Biochemist: A tryptophan on a helix of the target, a peptidase S24/S26A/S26B/S26C domain-containing protein from Actinomycetes, faces our nanobody. Both chains are numbered sequentially.

The target is: MARRRLIRVEVSGESMLPALRPGDWLLVLAGGRVAPGDIVVAGHPREPGRLIVKRAAHRSGDGWWLESDNQRAAGRQDSWDFDAVPDRLVRGRVVARYRPLARAGLLRRG

The starting nanobody is: QVQLVESGGGLVQAGGSLRLSCAASGSISSGSIMGWYRQAPGKQRELVAAIGHDGRTRYADSVKGRFTLSRDNAKNTVYLQMNSLKPEDTAVYYCNVKSGQDYWGQGTQVTVSS

Computed backbone of the complex, before any changes:
């Protein structure tokens, strides 16, 4: 069973608007289950070390079809561009935004 | 608010065809992802077919070559042509529109008898 831990990440870019804004800080649960509709942090499949924040739409093979909430964001890439993301690259699911305080709270499935 | 109206389900013999349609009303952005999911009794909802905002399509492996998804932008309607139907295709089919948030239809039953 994978070890569960919490990680903190900062949102950059506009691909997850309106749910997430640039500069939001997220609490991410690693080692937990991911379900359809969850927001996840994953490694970009073609750029080692680069993290992306996307919504898990559905299972696809041994991974997830990940989609940007804002399909019109400039420069966005998601599974429509790089196909499903394997489970080994999924770092965890976003459980909360904790900064800024005005928008802090648990995040809802889309 | 978006309302989705599904139609075209029913009972059909194996090898037959059905055409599902889903008309969306209300405010839908041009950046929407539209498609169909299905759920058989005791199973989780699974993707059948989706069309991205730029018109690209994605199909579940189990339906590739038999099902065709198309969109009529003027009518805000998506169609699923289902050919060569198998008993394994029996499920409730749900229209899905992702336009800022997820919208789901009430579902339409497709039953394929042998």
């Amino acid at each position: 069973m994978a070890r569960r831990r919490l990680i903190r990440v900062e949102v950059s870019g506009e691909s997850m608007l309106p749910a997430l804004r640039p500069g939001d800080w997220l609490l991410v649960l690693a080692g937990g289950r991911v379900a359809p509709g969850d927001i996840v942090v994953a490694g970009h499949p073609r750029e080692p070390g680069r993290l992306i924040v996307k919504r898990a739409a559905h299972r696809s093979g041994d991974g997830w079809w990940l989609e940007s909430d804002n399909q019109r964001a400039a420069g966005r890439q998601d599974s429509w561009d790089f196909d499903a993301v394997p489970d080994r690259l999924v770092r965890g699911r976003v459980v909360a935004r904790y900064r800024p305080l005005a928008r802090a709270g648990l995040l809802r499935r889309g | 608010q978006v309302q989705l109206v599904e139609s075209g389900g029913g009972l059909v013999q194996a090898g037959g065809s059905l055409r599902l349609s889903c008309a969306a009303s209300g405010s839908i952005s041009s950046g929407s992802i539209m498609g169909w999911y299905r759920q058989a009794p005791g199973k989780q909802r699974e993707l059948v077919a989706a069309i991205g905002h730029d018109g690209r399509t994605r199909y579940a492996d189990s339906v590739k070559g038999r099902f065709t998804l198309s969109r009529d932008n003027a009518k805000n309607t998506v169609y699923l042509q289902m050919n060569s139907l198998k008993p394994e295709d029996t499920a409730v089919y749900y229209c899905n529109v992702k336009s800022g948030q997820d919208y789901w239809g009430q579902g339409t039953q497709v039953t394929v008898s042998s």

Structural biologist: That tryptophan is W80. Structures and outcomes here are all computed, with each verdict resting on a modelled interface rather than an experiment.

Biochemist: Take R56V, in the binder's CDR2. The arginine lies against target W80, hydrogen-bonds to its backbone and forms a salt bridge with D81, though it is also near the positive R76.

Structural biologist: Predicted affinity is far lower, and no reliable complex emerges. Valine probably lacks the reach and polar tip those contacts need.

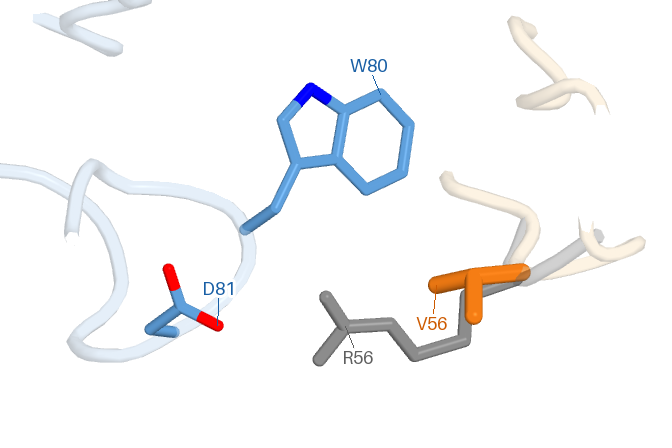
R56V beside target W80 and D81, with the old side chain gray, the new one orange and target residues blue. Here and below, any dashes link polar atoms that lie close in one sampled model; the discussion ignores those that don't recur across predictions.

Biochemist: What about I33L in CDR1, where isoleucine rests against target E67, Q71 and W80?

Structural biologist: It is a much poorer predicted binder, with no dependable placement. Leucine is the same size but branches farther from the backbone, so shape may matter here.

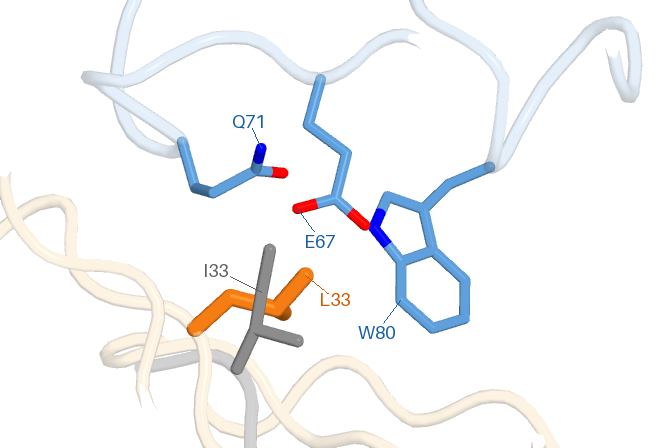
I33L with target E67, Q71 and W80.

Biochemist: And R56I, putting a larger hydrophobic group than valine where arginine meets target W80?

Structural biologist: That is predicted to diminish binding sharply, leaving the arrangement uncertain. Extra carbon apparently cannot substitute for arginine's polar contacts.

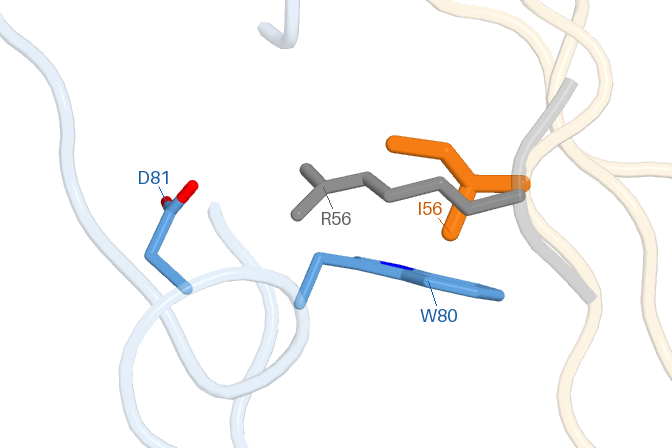
R56I with target W80 and D81.

Biochemist: R56E reverses the charge between target D81 and R76.

Structural biologist: The predicted effect is strongly negative, with no trustworthy docking. Glutamate might suit R76, but it would face a like charge in D81, and its side chain cannot donate a hydrogen bond to W80's backbone.

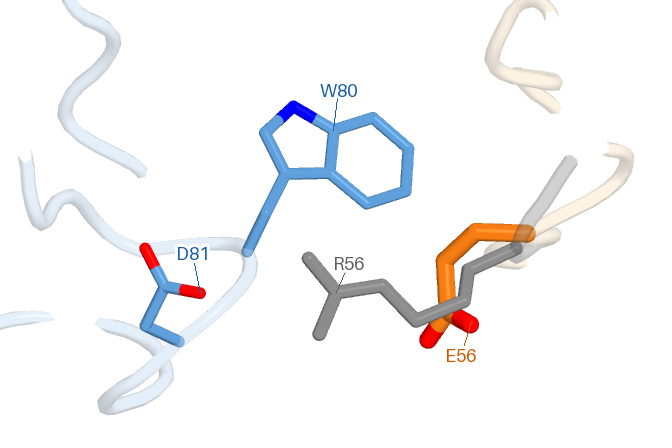
R56E with target W80 and D81.

Biochemist: How about R58L in CDR2? This arginine hydrogen-bonds to target H58 and S60 and lies along W65 and W80.

Structural biologist: The variant is predicted to bind far worse, without a credible complex. A purely hydrophobic tip may be a poor match for the polar groups around those tryptophans.

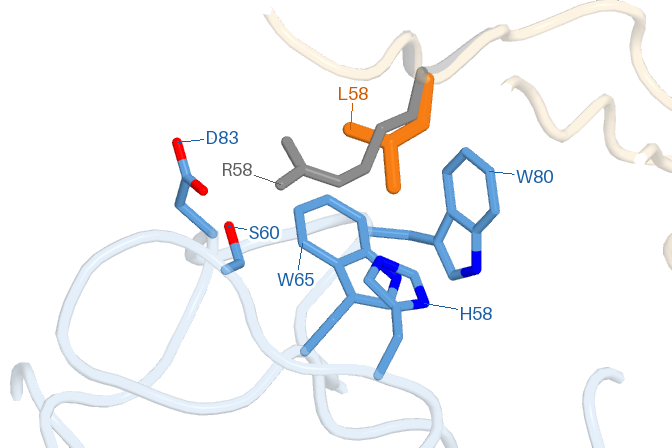
R58L with target H58, S60, W65, W80 and D83.

Biochemist: Consider S30I/I33G/I51L/R56P. Besides the contacts of I33 and R56, binder S30 hydrogen-bonds to target R72, and binder I51 grazes W80.

Structural biologist: Predicted affinity falls steeply, and the binder's position is unresolved. Glycine may strip away packing and proline may constrain CDR2, but no replacement can be blamed individually.

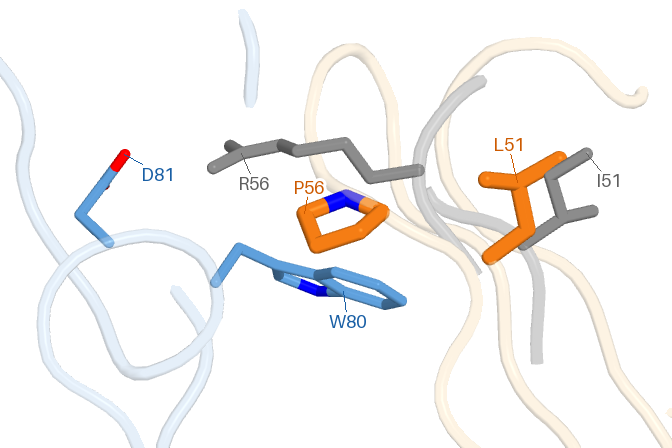
R56P and I51L with target W80 and D81.

Biochemist: In S30D/A50I/G52E/H53S, the original S30 bonds to target R72, A50 sits against W80, G52 brushes it and H53 leans on Q71.

Structural biologist: This is a far poorer predicted binder, with no convincing orientation. Two larger side chains may crowd W80, although all four changes are confounded.

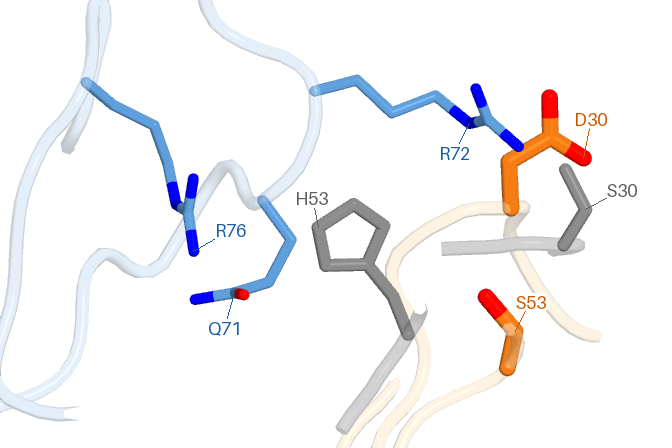
H53S and S30D with target Q71, R72 and R76.

Biochemist: What of G31F/I33L/R56Y/R58K? Binder G31 only skims target Q71 and R72, while the other three residues all contact W80.

Structural biologist: It is predicted to bind much worse and finds no settled position. I33L does that alone, so we learn little about its companions.

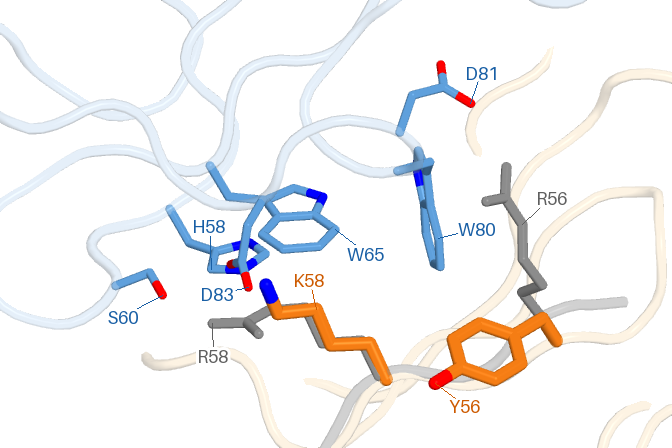
R58K and R56Y with target H58, S60, W65, W80, D81 and D83.

Biochemist: Then I51L/G52A/T57Y/D102N. The first three residues, in CDR2, scarcely reach target W80, and D102 in CDR3 touches G110, the target's last residue.

Structural biologist: The set is predicted to boost binding and becomes the parent sequence. Binder A52 now packs against W80, while L51 and Y57 stay marginal. Binder N102 keeps the contact with G110 and adds a hydrogen bond to its backbone. A methyl group filling a gap and an amide replacing an acid near the C-terminus are both plausible gains, but neither is isolated.

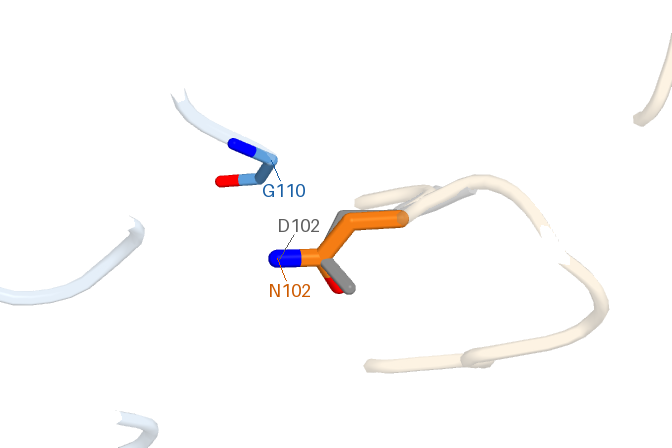
D102N with target G110.

Biochemist: On that parent, what does R58Y do? The arginine now bonds to target S60, lies along W65 and W80, and pairs with D83.

Structural biologist: The predicted effect is large and negative. Tyrosine still meets both tryptophans but loses the polar links. The binder shifts, separating its I33 from target E67 and its framework Y37 from target H58. The rigid ring may be hard to accommodate.

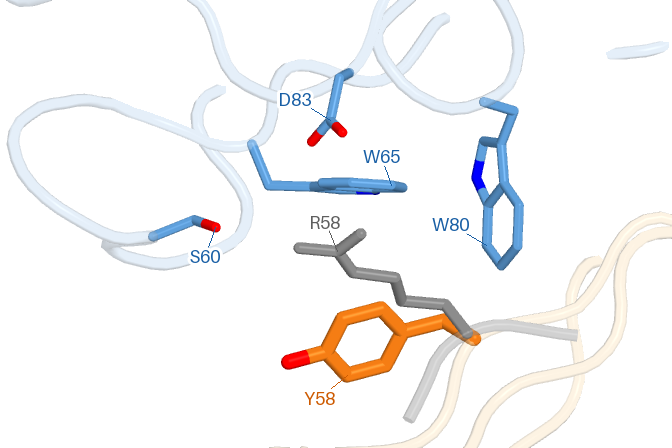
R58Y with target S60, W65, W80 and D83.

Biochemist: S30N/G31P/I33M/N102H alters three CDR1 residues facing target E67, Q71, R72 and W80, plus the asparagine bonded to G110.

Structural biologist: Predicted affinity is much lower, with no reliable model of the complex. Proline could distort the loop, or methionine could be too long, but the causes cannot be separated.

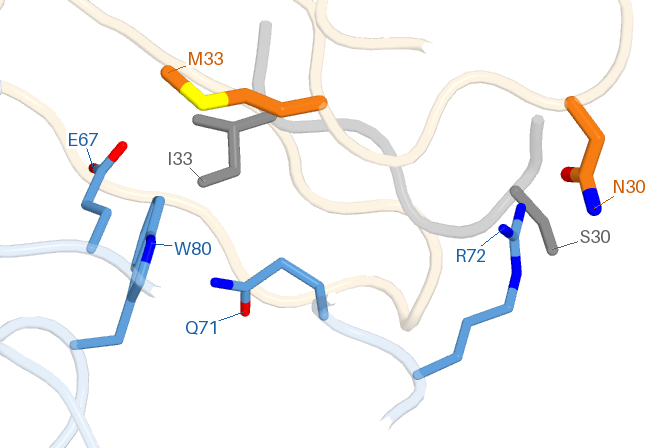
I33M and S30N with target E67, Q71, R72 and W80.

Biochemist: And I33L/R58K/G100Y/N102D? Binder I33 and R58 contact target W80, G100 lightly touches P18 and D69, and N102 bonds to G110.

Structural biologist: Together they are predicted to diminish binding greatly, and the docking is uncertain. Leucine at 33 is again a suspect, and aspartate gives up the amide's hydrogen-bond donor.

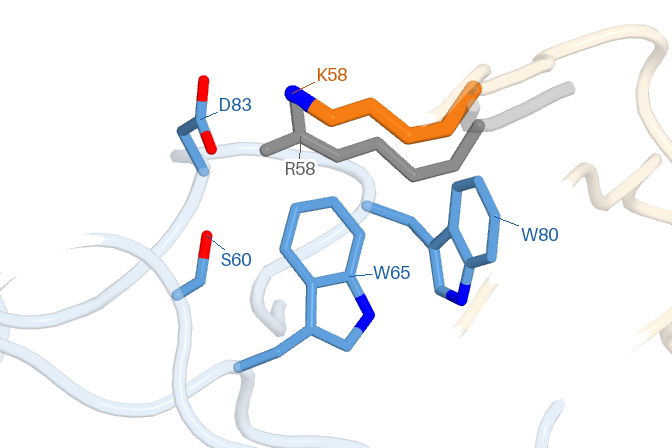
R58K with target S60, W65, W80 and D83.

Biochemist: What does R58K do alone, given the arginine's links to target S60 and D83?

Structural biologist: Predicted affinity is essentially unchanged, so the parent stays. Lysine keeps the packing on target W65 and W80 but makes neither polar link, suggesting both are dispensable.

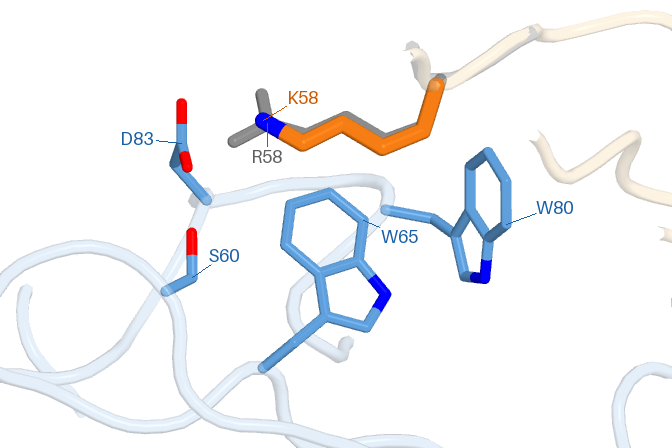
R58K with target S60, W65, W80 and D83.

Biochemist: R58N puts a short, neutral side chain in place of that arginine beside target W65 and W80.

Structural biologist: It is predicted to bind about as well and is not carried forward. Asparagine still touches both rings, though binder I33 loses target E67 and binder N102 loses its bond to G110. Charge seems unnecessary at 58, and a polar group less bulky than tyrosine may suffice.

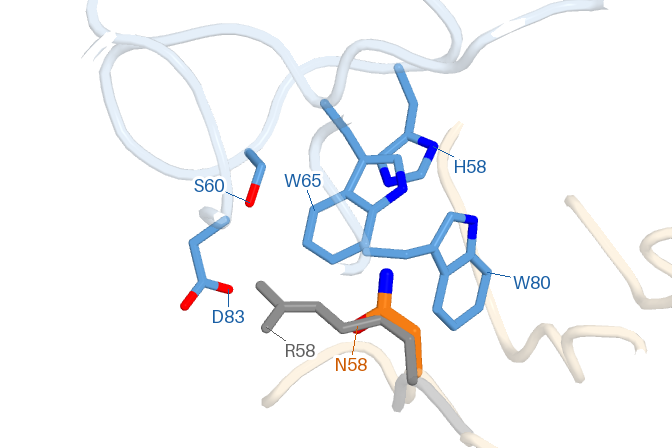
R58N with target H58, S60, W65, W80 and D83.

Biochemist: What about R56Y by itself, replacing the arginine that engages target W80 and D81?

Structural biologist: It is a poorer predicted binder. Tyrosine makes no lasting contact, and the nanobody moves. Its S29 gains a hydrogen bond to target R72, and its H53 bonds to Q71 and R76, but its I33 leaves E67 and its Y37 leaves H58. Arginine probably helps hold the original orientation.

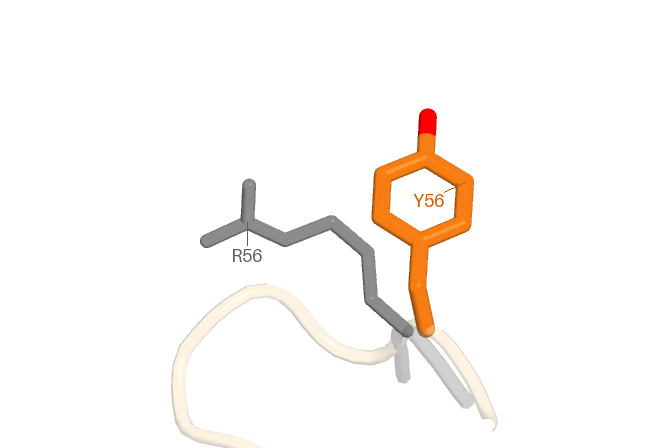
R56Y with the parent overlaid on the variant's pose and no target residue near enough to draw.

Biochemist: How does S30Y/G31L/R56N/R58E fare? Binder S30 and G31 face target R72, while the two arginines flank W80 and pair with D81 and D83.

Structural biologist: It is predicted to bind far worse, with no dependable complex. Losing R56 could be enough, and glutamate at 58 may repel target D83, but the four effects are entangled.

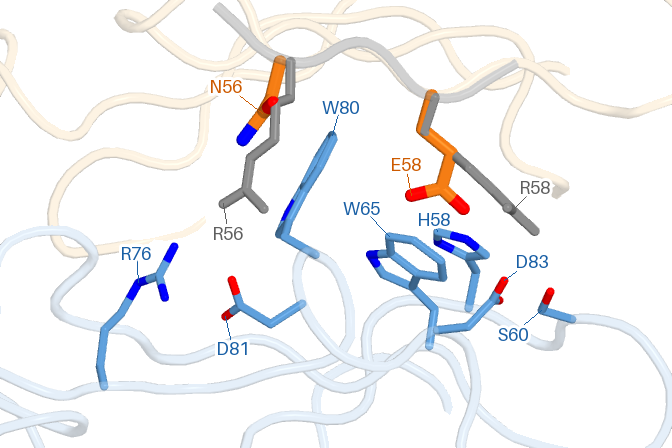
R58E and R56N with target H58, S60, W65, R76, W80, D81 and D83.

Biochemist: I33V takes one carbon from the side chain resting on target E67, Q71 and W80.

Structural biologist: The predicted effect is positive, and the replacement is kept. Valine holds on to Q71 and W80 but releases E67. In the framework, Y37 gains packing on target A57, Q44 meets P36, and R45 bonds to the backbone of G110. Binder Y37 loses its hydrogen bond to target H58, and binder R56 moves away from R76 and gives up its salt bridge with D81. Valine shares isoleucine's branching near the backbone, and its smaller size may let the framework settle closer.

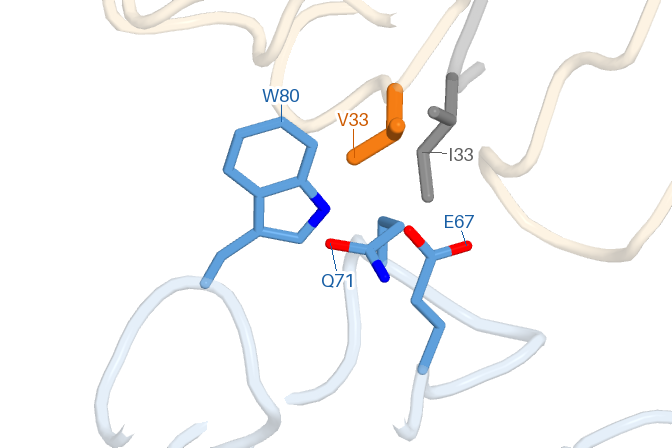
I33V with target E67, Q71 and W80.

Biochemist: Which design is best overall?

Structural biologist: The one carrying I33V/I51L/G52A/T57Y/D102N, a far better predicted binder than the start, with a confidently modelled interface.

Its sequence is: QVQLVESGGGLVQAGGSLRLSCAASGSISSGSVMGWYRQAPGKQRELVAALAHDGRYRYADSVKGRFTLSRDNAKNTVYLQMNSLKPEDTAVYYCNVKSGQNYWGQGTQVTVSS

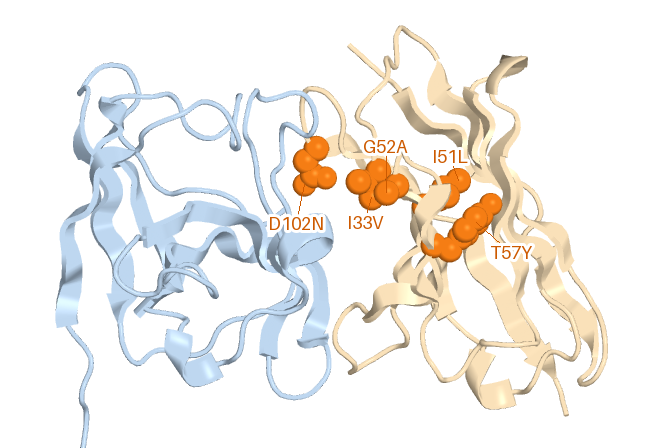
The whole final complex, with the target pale blue, the binder pale orange and side chains that differ from the start as orange spheres.

Biochemist: So what does this target want from a binder?

Structural biologist: The predictions favor surrounding target W80 with binder V33, A50, A52, R56 and R58. Position 33 does best with a small side chain branched near the backbone. Position 56 favors arginine, perhaps more for its hold on W80 than for the salt bridge, which the final design lacks. Position 58 accepts arginine, lysine or asparagine against W65 and W80.

Around that core, binder Y37 and L47 cover target H58, K98 pairs with E67, and S29 and the backbone of S99 bond to R72. Alanine at 52 and asparagine at 102 are supported only as part of a set. The predictions argue against leucine at 33, leucine or tyrosine at 58, and hydrophobic, aromatic or acidic replacements at 56.